Q: What chemical problem does this site on the phage gp6-like head-tail connector protein from Comamonadaceae pose for a nanobody?

A: It mixes greasy and charged surface. Methionine, isoleucine and tyrosine side chains lie close to arginines, so a binder has to cover nonpolar groups while offering partners to any charges it shields from water.

Q: The target sequence is: MTIISIEEARHHLRVEPDYPAEQVLPYLEGAESLAQRYLNRRVFATQAELDVARQSMVASLQTAAEARDDALEAARQVADCVAREMLTKQAHAIYADAVAEQRRVARGMVIEPHVRNGILLILGHLDENRETVARGISVADLPMGAIYFLRPSRVDWGI

The starting nanobody is: EVQLVESGGGLVQAGGSLRLSCAASGFTYPIIFSYWYRQAPGKEREWVAAISSSGGTLYADSVKGRFTISRDNSKNTVYLQMNSLKPEDTAVYYCNVDALRDDGLILDYWGQGTQVTVSS

Structure prediction before any mutation:
Amino acid sequence: MTIISIEEARHHLRVEPDYPAEQVLPYLEGAESLAQRYLNRRVFATQAELDVARQSMVASLQTAAEARDDALEAARQVADCVAREMLTKQAHAIYADAVAEQRRVARGMVIEPHVRNGILLILGHLDENRETVARGISVADLPMGAIYFLRPSRVDWGI
Amino acid sequence: EVQLVESGGGLVQAGGSLRLSCAASGFTYPIIFSYWYRQAPGKEREWVAAISSSGGTLYADSVKGRFTISRDNSKNTVYLQMNSLKPEDTAVYYCNVDALRDDGLILDYWGQGTQVTVSS
């Protein structure tokens, strides 16, 4: 599910209203993901969606902790010490990622026009640079025009 | 003990030039974006210029063509070359950077600022 409608994405890219969704959606989803990573926040289309996500935080963290504990127990059963250490580190890394996601939800926001503009600029950039997208793109590669729009809404999680 | 230290500010005549430096120390995570902001007395802090780790730059309209942001990765330092200075450029100039932590969160750091005064 996208924050920005695929119809709006098509319009921004100046393609036909019936342009294949599979040619747009991966880039739109990528643009939304990169924007949220830069913001340190999840972005929601509505207040109701934000409220539900916040209400679900404790359950989501509990589920992640249980998955971590199960993976750690499985790792303890591995005889090879190198493999055991790698599986232990993996279990902790996956849990840390889940915690980071819930921190973004806690500081989440409902979409605003400047964030919408930032996402659409990223979308246009990804569309123009399809070869780069195939190789992978990080927050560090975002176009500075998008950063200008997104920066005012960005949160820092702790210094 | 992460630190950002601005230097290079001072008093200069209109039409003159200054070069500001921002030296970063103590960072254990990569700096991915660097920014200059300024704040004149009685005004809100405003963005001036930005540079990404890949070298992309962007400037506020009020300084475009006169100011140049650059970086020296070997010294972990960001520069602002300010040419054709005007009295309205008088402000405290702040360095600001984004660092990307291993878990994907972006940490925001600010320097203490350096005064630039442009006299007519």
């Amino acid at each position: 599910m996208t924050i920005i409608s695929i119809e709006e994405a098509r319009h921004h890219l100046r393609v036909e209203p019936d342009y294949p969704a599979e040619q747009v959606l991966p880039y739109l989803e990528g643009a939304e993901s990169l924007a949220q990573r830069y913001l340190n926040r999840r972005v929601f289309a509505t207040q109701a969606e934000l409220d539900v996500a916040r209400q679900s935080m404790v359950a989501s963290l509990q589920t992640a902790a249980e998955a971590r504990d199960d993976a750690l127990e499985a790792a303890r059963q591995v005889a090879d010490c190198v493999a055991r250490e790698m599986l232990t580190k993996q279990a902790h890394a996956i849990y840390a990622d889940a915690v980071a996601e819930q921190r973004r939800v806690a500081r989440g926001m409902v979409i605003e026009p400047h964030v919408r503009n930032g996402i659409l600029l990223i979308l246009g950039h990804l569309d123009e640079n399809r070869e780069t997208v195939a190789r992978g793109i990080s927050v560090a590669d975002l176009p500075m025009g998008a950063i200008y729009f997104l920066r005012p809404s960005r949160v820092d999680w702790g210094i | 003990e992460v630190q950002l230290v601005e230097s290079g500010g001072g008093l200069v005549q209109a039409g003159g030039s200054l070069r500001l430096s921002c030296a970063a120390s103590g960072f254990t995570y990569p700096i991915i974006f660097s920014y200059w902001y300024r704040q004149a007395p009685g005004k809100e802090r405003e963005w001036v210029a930005a540079i990404s780790s890949s070298g992309g730059t962007l400037y506020a309209d009020s300084v475009k063509g006169r100011f140049t942001i650059s970086r020296d990765n070997s010294k972990n330092t960001v520069y602002l070359q300010m040419n054709s200075l005007k009295p309205e450029d008088t402000a405290v100039y702040y360095c600001n950077v984004d660092a990307l932590r291993d878990d994907g969160l972006i940490l925001d750091y600010w320097g203490q600022g350096t005064q630039v005064t442009v006299s007519s």

How should I read the comparisons?

A: Structures and changes in binding are all computed, not measured. Each candidate is compared with the parent, the best design so far. Numbering is sequential along each chain rather than by an antibody scheme. Substitutions are always in the binder, and residues numbered above 120 are always the target's.

Q: What does Gly56→Met/Leu58→Ile/Ile106→Arg do?

A: It ranks far worse. In the parent's CDR2, Gly56 grazes target Met144 and Leu58 rests on Met144 and Tyr148. In CDR3, Ile106 lies against target Tyr38 and makes a backbone hydrogen bond to target Asn40. The candidate cannot be placed reliably, and no single substitution can be blamed.

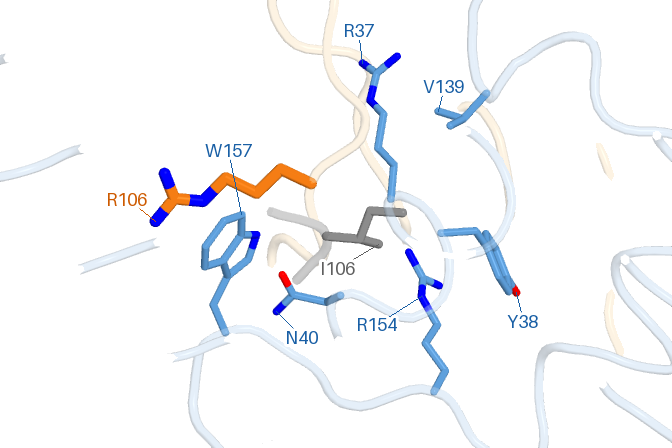
Ile106→Arg near target Tyr38, Asn40 and Arg154, with the old side chain gray, the new one orange and target residues blue. Each close-up shows one of several predicted models, with close polar atoms joined by dashes; the discussion ignores those that don't recur across predictions.

Q: And Asp98→Gln, in CDR3?

A: Predicted binding is about the same, so the parent stays. Aspartate forms salt bridges with target Arg151 and Arg154, whereas neutral glutamine touches and hydrogen-bonds to target Tyr38. Binder Ile106 also gains packing and a backbone hydrogen bond with Arg154, so gains may offset losses.

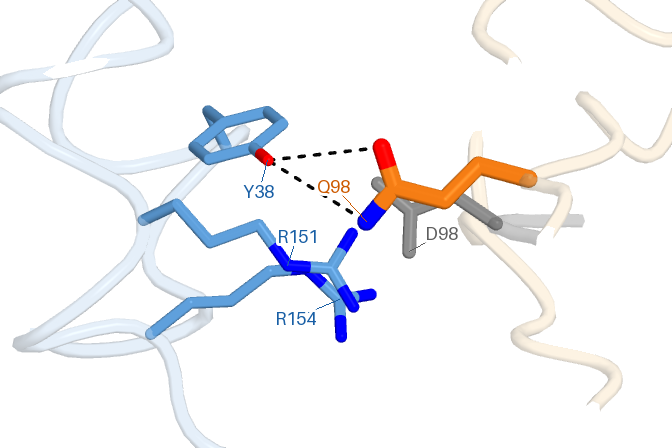
Asp98→Gln beside target Tyr38, Arg151 and Arg154.

Q: How does Leu58→His fare?

A: It is a better predicted binder and becomes the parent. Histidine lies against target Met144 and Tyr148 as leucine does, while the binder's framework Trp47 gains contact with Ile147 and Arg151. The flat ring may let the neighbouring surfaces settle together more closely.

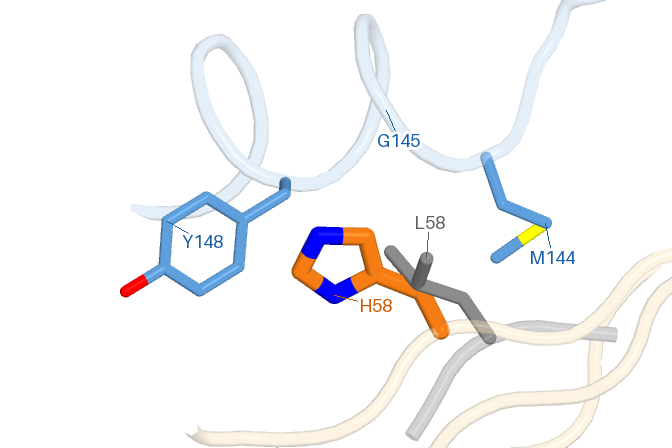
Leu58→His with target Met144, Gly145 and Tyr148.

Q: What about Asn96→Gln, in CDR3?

A: The ranking is essentially unchanged, and asparagine stays. Either amide hydrogen-bonds to target Arg151, so the extra length seems to add nothing.

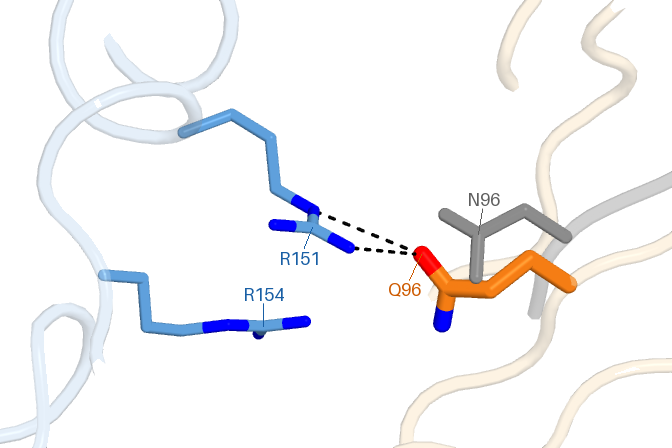
Asn96→Gln near target Arg151 and Arg154.

Q: What follows from Tyr35→Phe, in CDR1?

A: Predicted binding is stronger, and Phe35 is carried forward. Removing the hydroxyl costs a hydrogen bond to target Tyr38, but the ring keeps Ile147 and Arg151 and reaches Met144. Binder Asp98 now bonds to that tyrosine, giving up its salt bridge with Arg154. Binder His58 adds contact with Gly145, and Ile106 a backbone hydrogen bond to Arg154. A nonpolar ring plausibly suits this greasy patch when another group can satisfy the target's tyrosine.

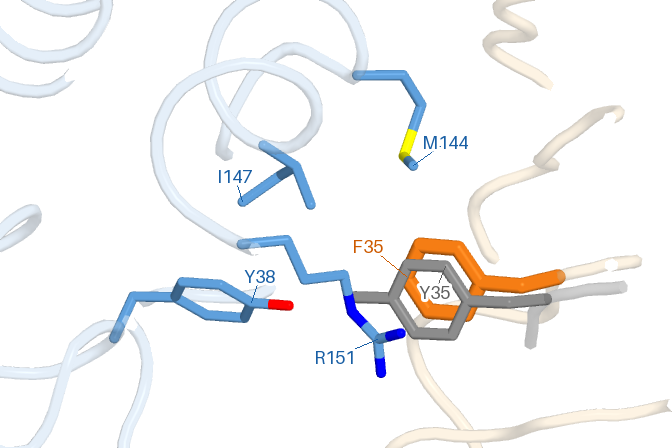
Tyr35→Phe among target Tyr38, Met144, Ile147 and Arg151.

Q: How does His58→Leu/Asp98→Glu/Leu105→Asn compare?

A: It is inferior by the score and is dropped. Glu98 reaches both target arginines, 151 and 154, and Asn105 in CDR3 keeps leucine's contact with Trp157. However, Leu58 loses Gly145, binder Phe35 loses Met144, Trp47 loses Ile147, and Asp108 loses its backbone hydrogen bond to Asp156. Undoing the earlier histidine gain may contribute, though the effects are not separated here.

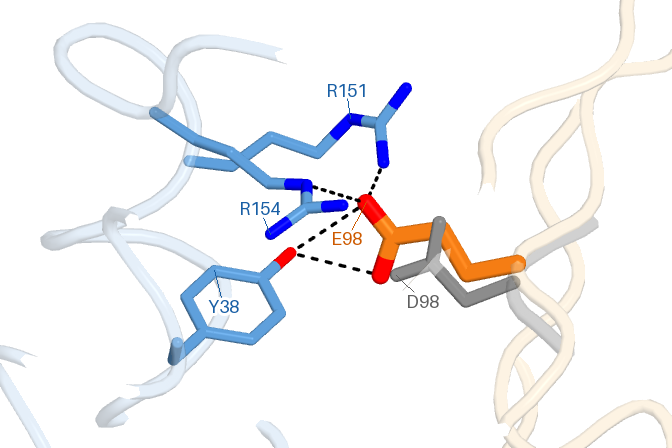
Asp98→Glu with target Tyr38, Arg151 and Arg154.

Q: And Asp98→Ser/Leu105→Phe/Ile106→Val, all in CDR3?

A: This candidate ranks level with the parent, which stays. Ser98 has a hydrogen bond to Arg151 in place of a salt bridge, and both it and Val106 lose touch with target Tyr38. Phe105 keeps Trp157 and adds target Asn40. The larger ring might compensate for the smaller neighbours, but that is not isolated.

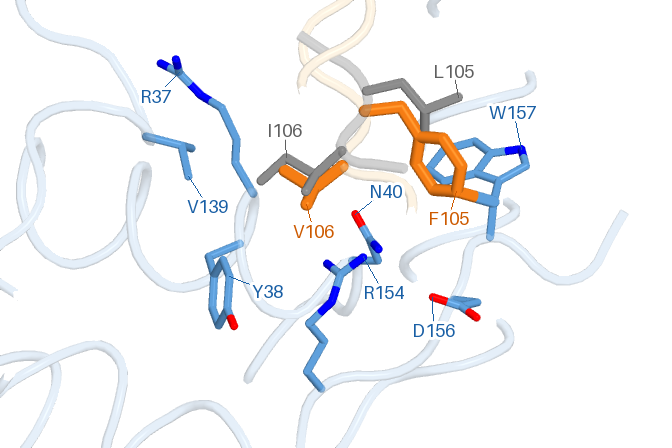
Ile106→Val and Leu105→Phe near target Tyr38, Asn40, Arg154 and Trp157.

Q: What does Gly56→Ser do alone?

A: It makes no appreciable difference to predicted binding and is not kept. Where glycine only brushes target Met144, serine sits against it and hydrogen-bonds to its backbone. Binder Trp47 also reaches Met144. The contacts do not explain why these additions bring no gain.

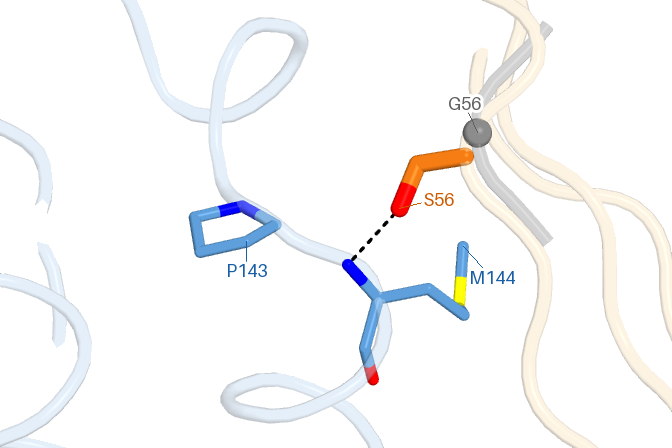
Gly56→Ser beside target Pro143 and Met144.

Q: What about Asp108→Phe, in CDR3?

A: Predicted binding is far weaker. Aspartate forms salt bridges with target Arg151 and Arg154 and a backbone hydrogen bond to Asp156, despite the latter's like charge. Phenylalanine replaces these with packing against Arg154, Val155 and Asp156. Losing the charge pairing probably costs more than relieving the repulsion returns.

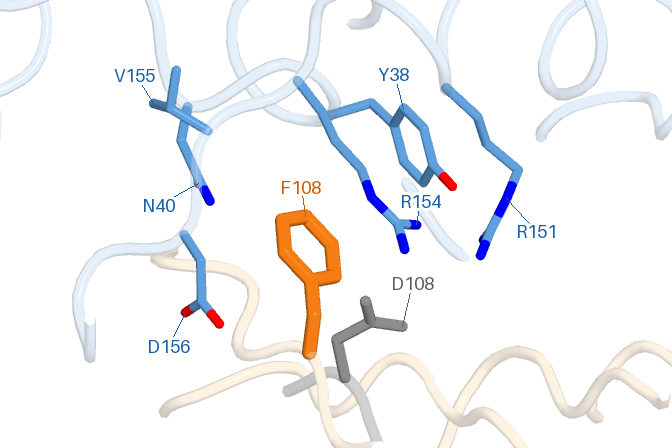
Asp108→Phe among target Arg151, Arg154, Val155 and Asp156.

Q: How does Asn96→Lys come out?

A: It is a far poorer predicted binder, with no dependable bound structure. Asparagine hydrogen-bonds to target Arg151, and the longer glutamine is tolerated. That points to lysine's positive charge beside the arginine as the likely trouble.

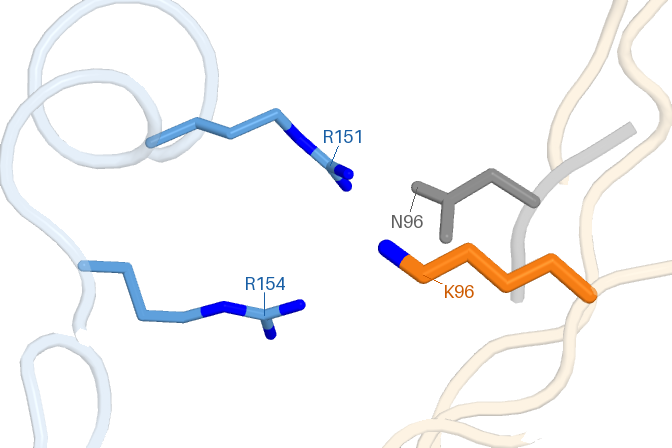
Asn96→Lys near target Arg151 and Arg154.

Q: And Asp108→Trp?

A: It ranks far worse. Tryptophan lies against target Arg151, Arg154 and Asp156 and even hydrogen-bonds to Asp156, but the salt bridges are gone. With phenylalanine, this suggests that aromatic bulk cannot stand in for a small acid here.

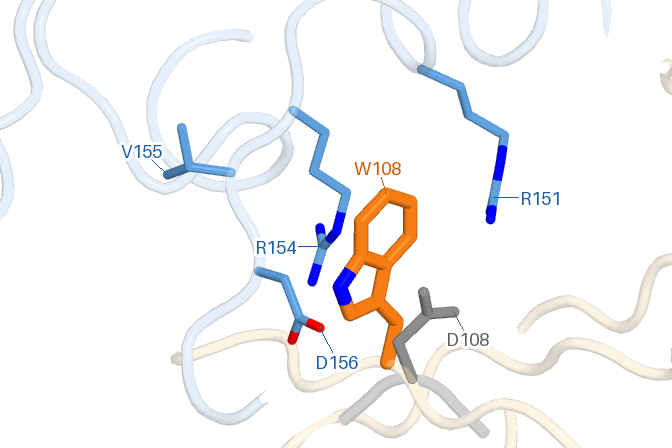
Asp108→Trp with target Arg151, Arg154 and Asp156.

Q: What happens with Phe35→Asp/Asp98→Val/Leu105→Met?

A: The candidate is far inferior by the score, and its placement is too uncertain to read contacts from. It removes the ring that covers target Met144, Ile147 and Arg151, the acid that engages target Tyr38 and Arg151, and the leucine on Trp157. Burying a charge at position 35 is a plausible cause, though not an isolated one.

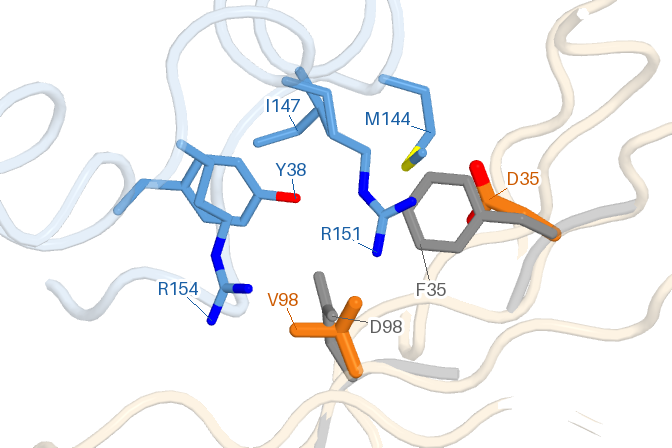
Phe35→Asp and Asp98→Val, laid onto the parent's pose, near target Tyr38, Met144, Ile147 and Arg151.

Q: What does Thr57→Asp do, in CDR2?

A: Predicted binding holds steady, and threonine stays. Either residue only skims target Met144. Binder Asp108 loses its backbone hydrogen bond to Asp156 without evident cost.

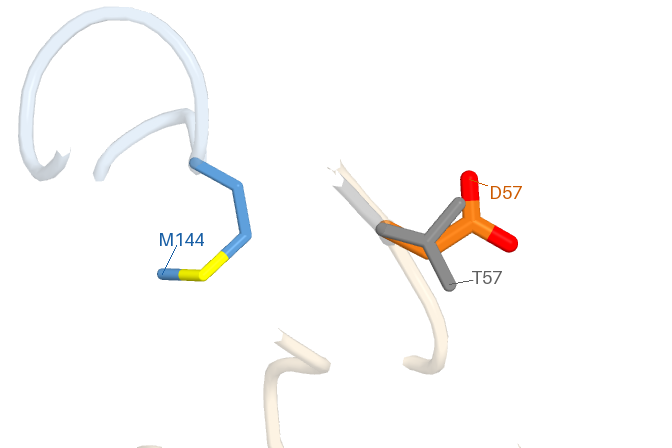
Thr57→Asp near target Met144.

Q: And Ser52→Ile, in the same loop?

A: Predicted binding is much weaker, and no trustworthy complex emerges. The parent's serine sits directly against target Met144, so there may be no room for a larger, branched side chain.

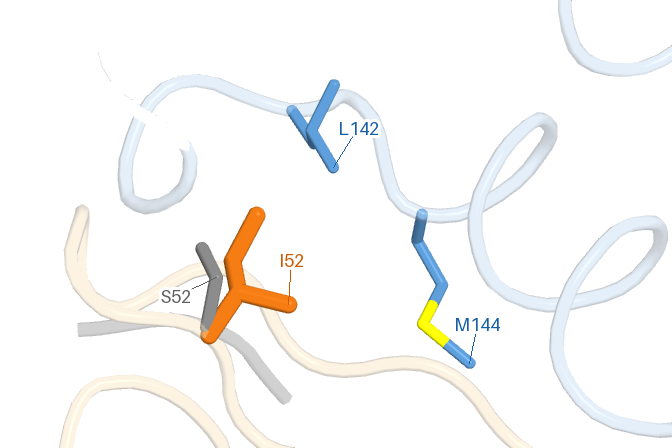
Ser52→Ile beside target Leu142 and Met144.

Q: How does Ile32→Met/Phe35→Tyr/Leu105→Asn fare?

A: It is a much poorer predicted binder, with no reliable placement. In the parent, CDR1's Ile32 touches target Ala140, Phe35 covers the patch around Ile147, and Leu105 meets Trp157. Tyr35 and Asn105 each appear in earlier designs that do dock, so suspicion falls on Met32 or the combination.

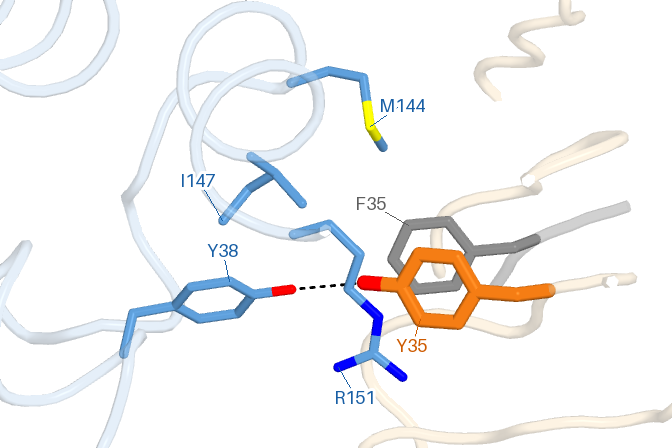
Phe35→Tyr among target Tyr38, Met144, Ile147 and Arg151.

Q: What about Gly56→Ser/Asp98→Glu/Leu107→Pro?

A: It is superior by the score and becomes the parent. Ser56 again hydrogen-bonds to the backbone of target Met144. Glu98 keeps aspartate's links to target Tyr38 and Arg151 and adds a salt bridge to Arg154, while binder Asp108 releases that arginine and its backbone bond to Asp156. In CDR3, Pro107 rests on Trp157, whereas leucine hardly meets Arg154 and Asp156. Proline may also stiffen the loop. Ser56 alone is neutral and Glu98 also appears in a poorer candidate, so the credit belongs to the set.

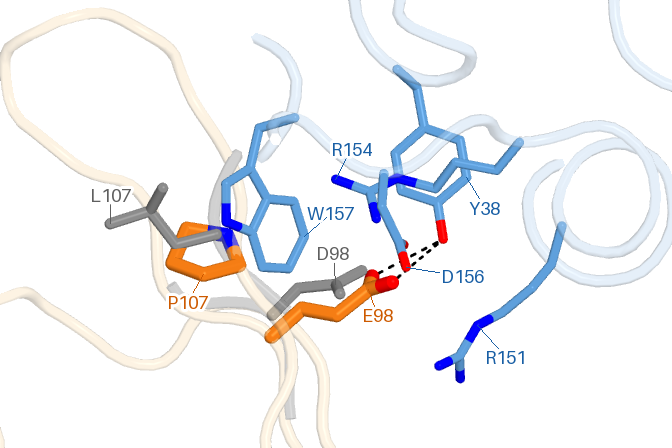
Asp98→Glu and Leu107→Pro with target Tyr38, Arg151, Arg154 and Trp157.

Q: What does Ser56→Ala do?

A: It ranks worse, so serine stays. Without the hydroxyl, the hydrogen bond to target Met144 disappears along with most of the contact, and binder Ala50 loses Met144 too. Serine thus seems useful relative to alanine in this parent, although it only ties with glycine in the earlier one.

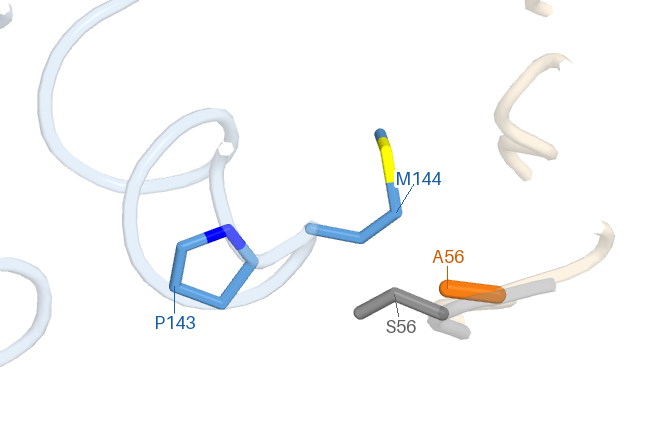
Ser56→Ala beside target Pro143 and Met144.

Q: And Thr57→Tyr?

A: It ranks about the same and is not adopted. Tyrosine, like threonine and aspartate, scarcely reaches target Met144, which suggests that this position lies at the margin of the interface.

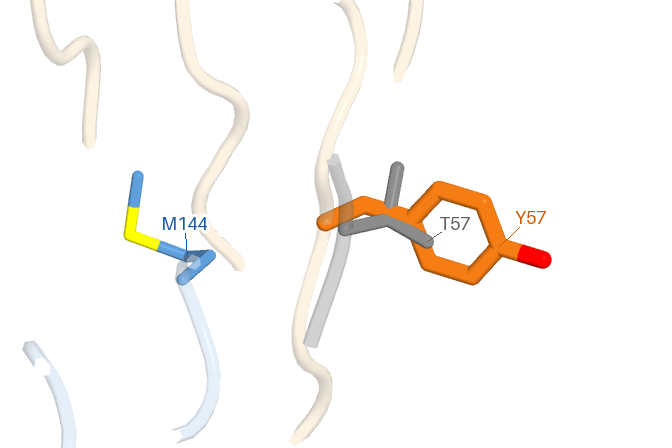
Thr57→Tyr near target Met144.

Q: Which design is best overall?

A: The one carrying Tyr35→Phe/Gly56→Ser/Leu58→His/Asp98→Glu/Leu107→Pro. It ranks far better than the start, and its interface is predicted with confidence.

Its sequence is: EVQLVESGGGLVQAGGSLRLSCAASGFTYPIIFSFWYRQAPGKEREWVAAISSSGSTHYADSVKGRFTISRDNSKNTVYLQMNSLKPEDTAVYYCNVEALRDDGLIPDYWGQGTQVTVSS

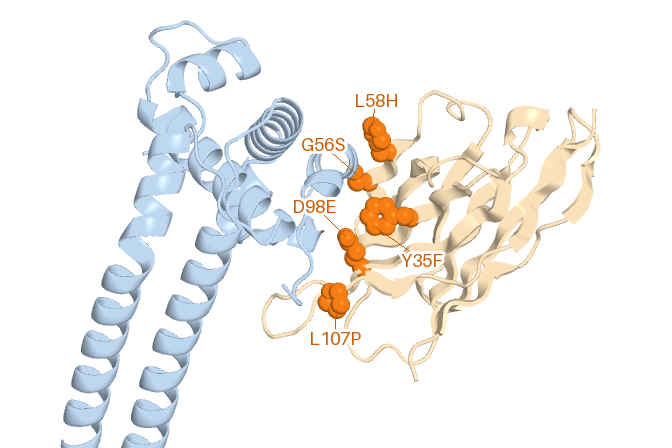
The whole final complex, with the target pale blue, the binder pale orange and side chains that differ from the start as orange spheres.

Q: What, then, does this target want from a binder?

A: The predictions favor rings over the target's nonpolar patch around Met144, Ile147 and Tyr148. Phenylalanine at binder position 35 and histidine at 58 each help individually, while binder Phe33 and Trp47 pack there but are never varied. Beside Met144, small serines fit at 52 and 56, the latter bonding to the target's backbone.

For target Arg151 and Arg154, they favor acids and neutral hydrogen-bond partners: aspartate at binder 108, an amide at 96, and glutamate at the more tolerant 98, in company with Ser56 and Pro107. Binder Leu105 and Pro107 cover Trp157, and Ile106 lies against target Tyr38, Val139 and Arg154.

Binder position 57 appears permissive. The things to avoid are aromatic bulk at 108, positive charge at 96, a large branched residue at 52 and alanine at 56. Less certainly, the predictions also argue against a charge at 35.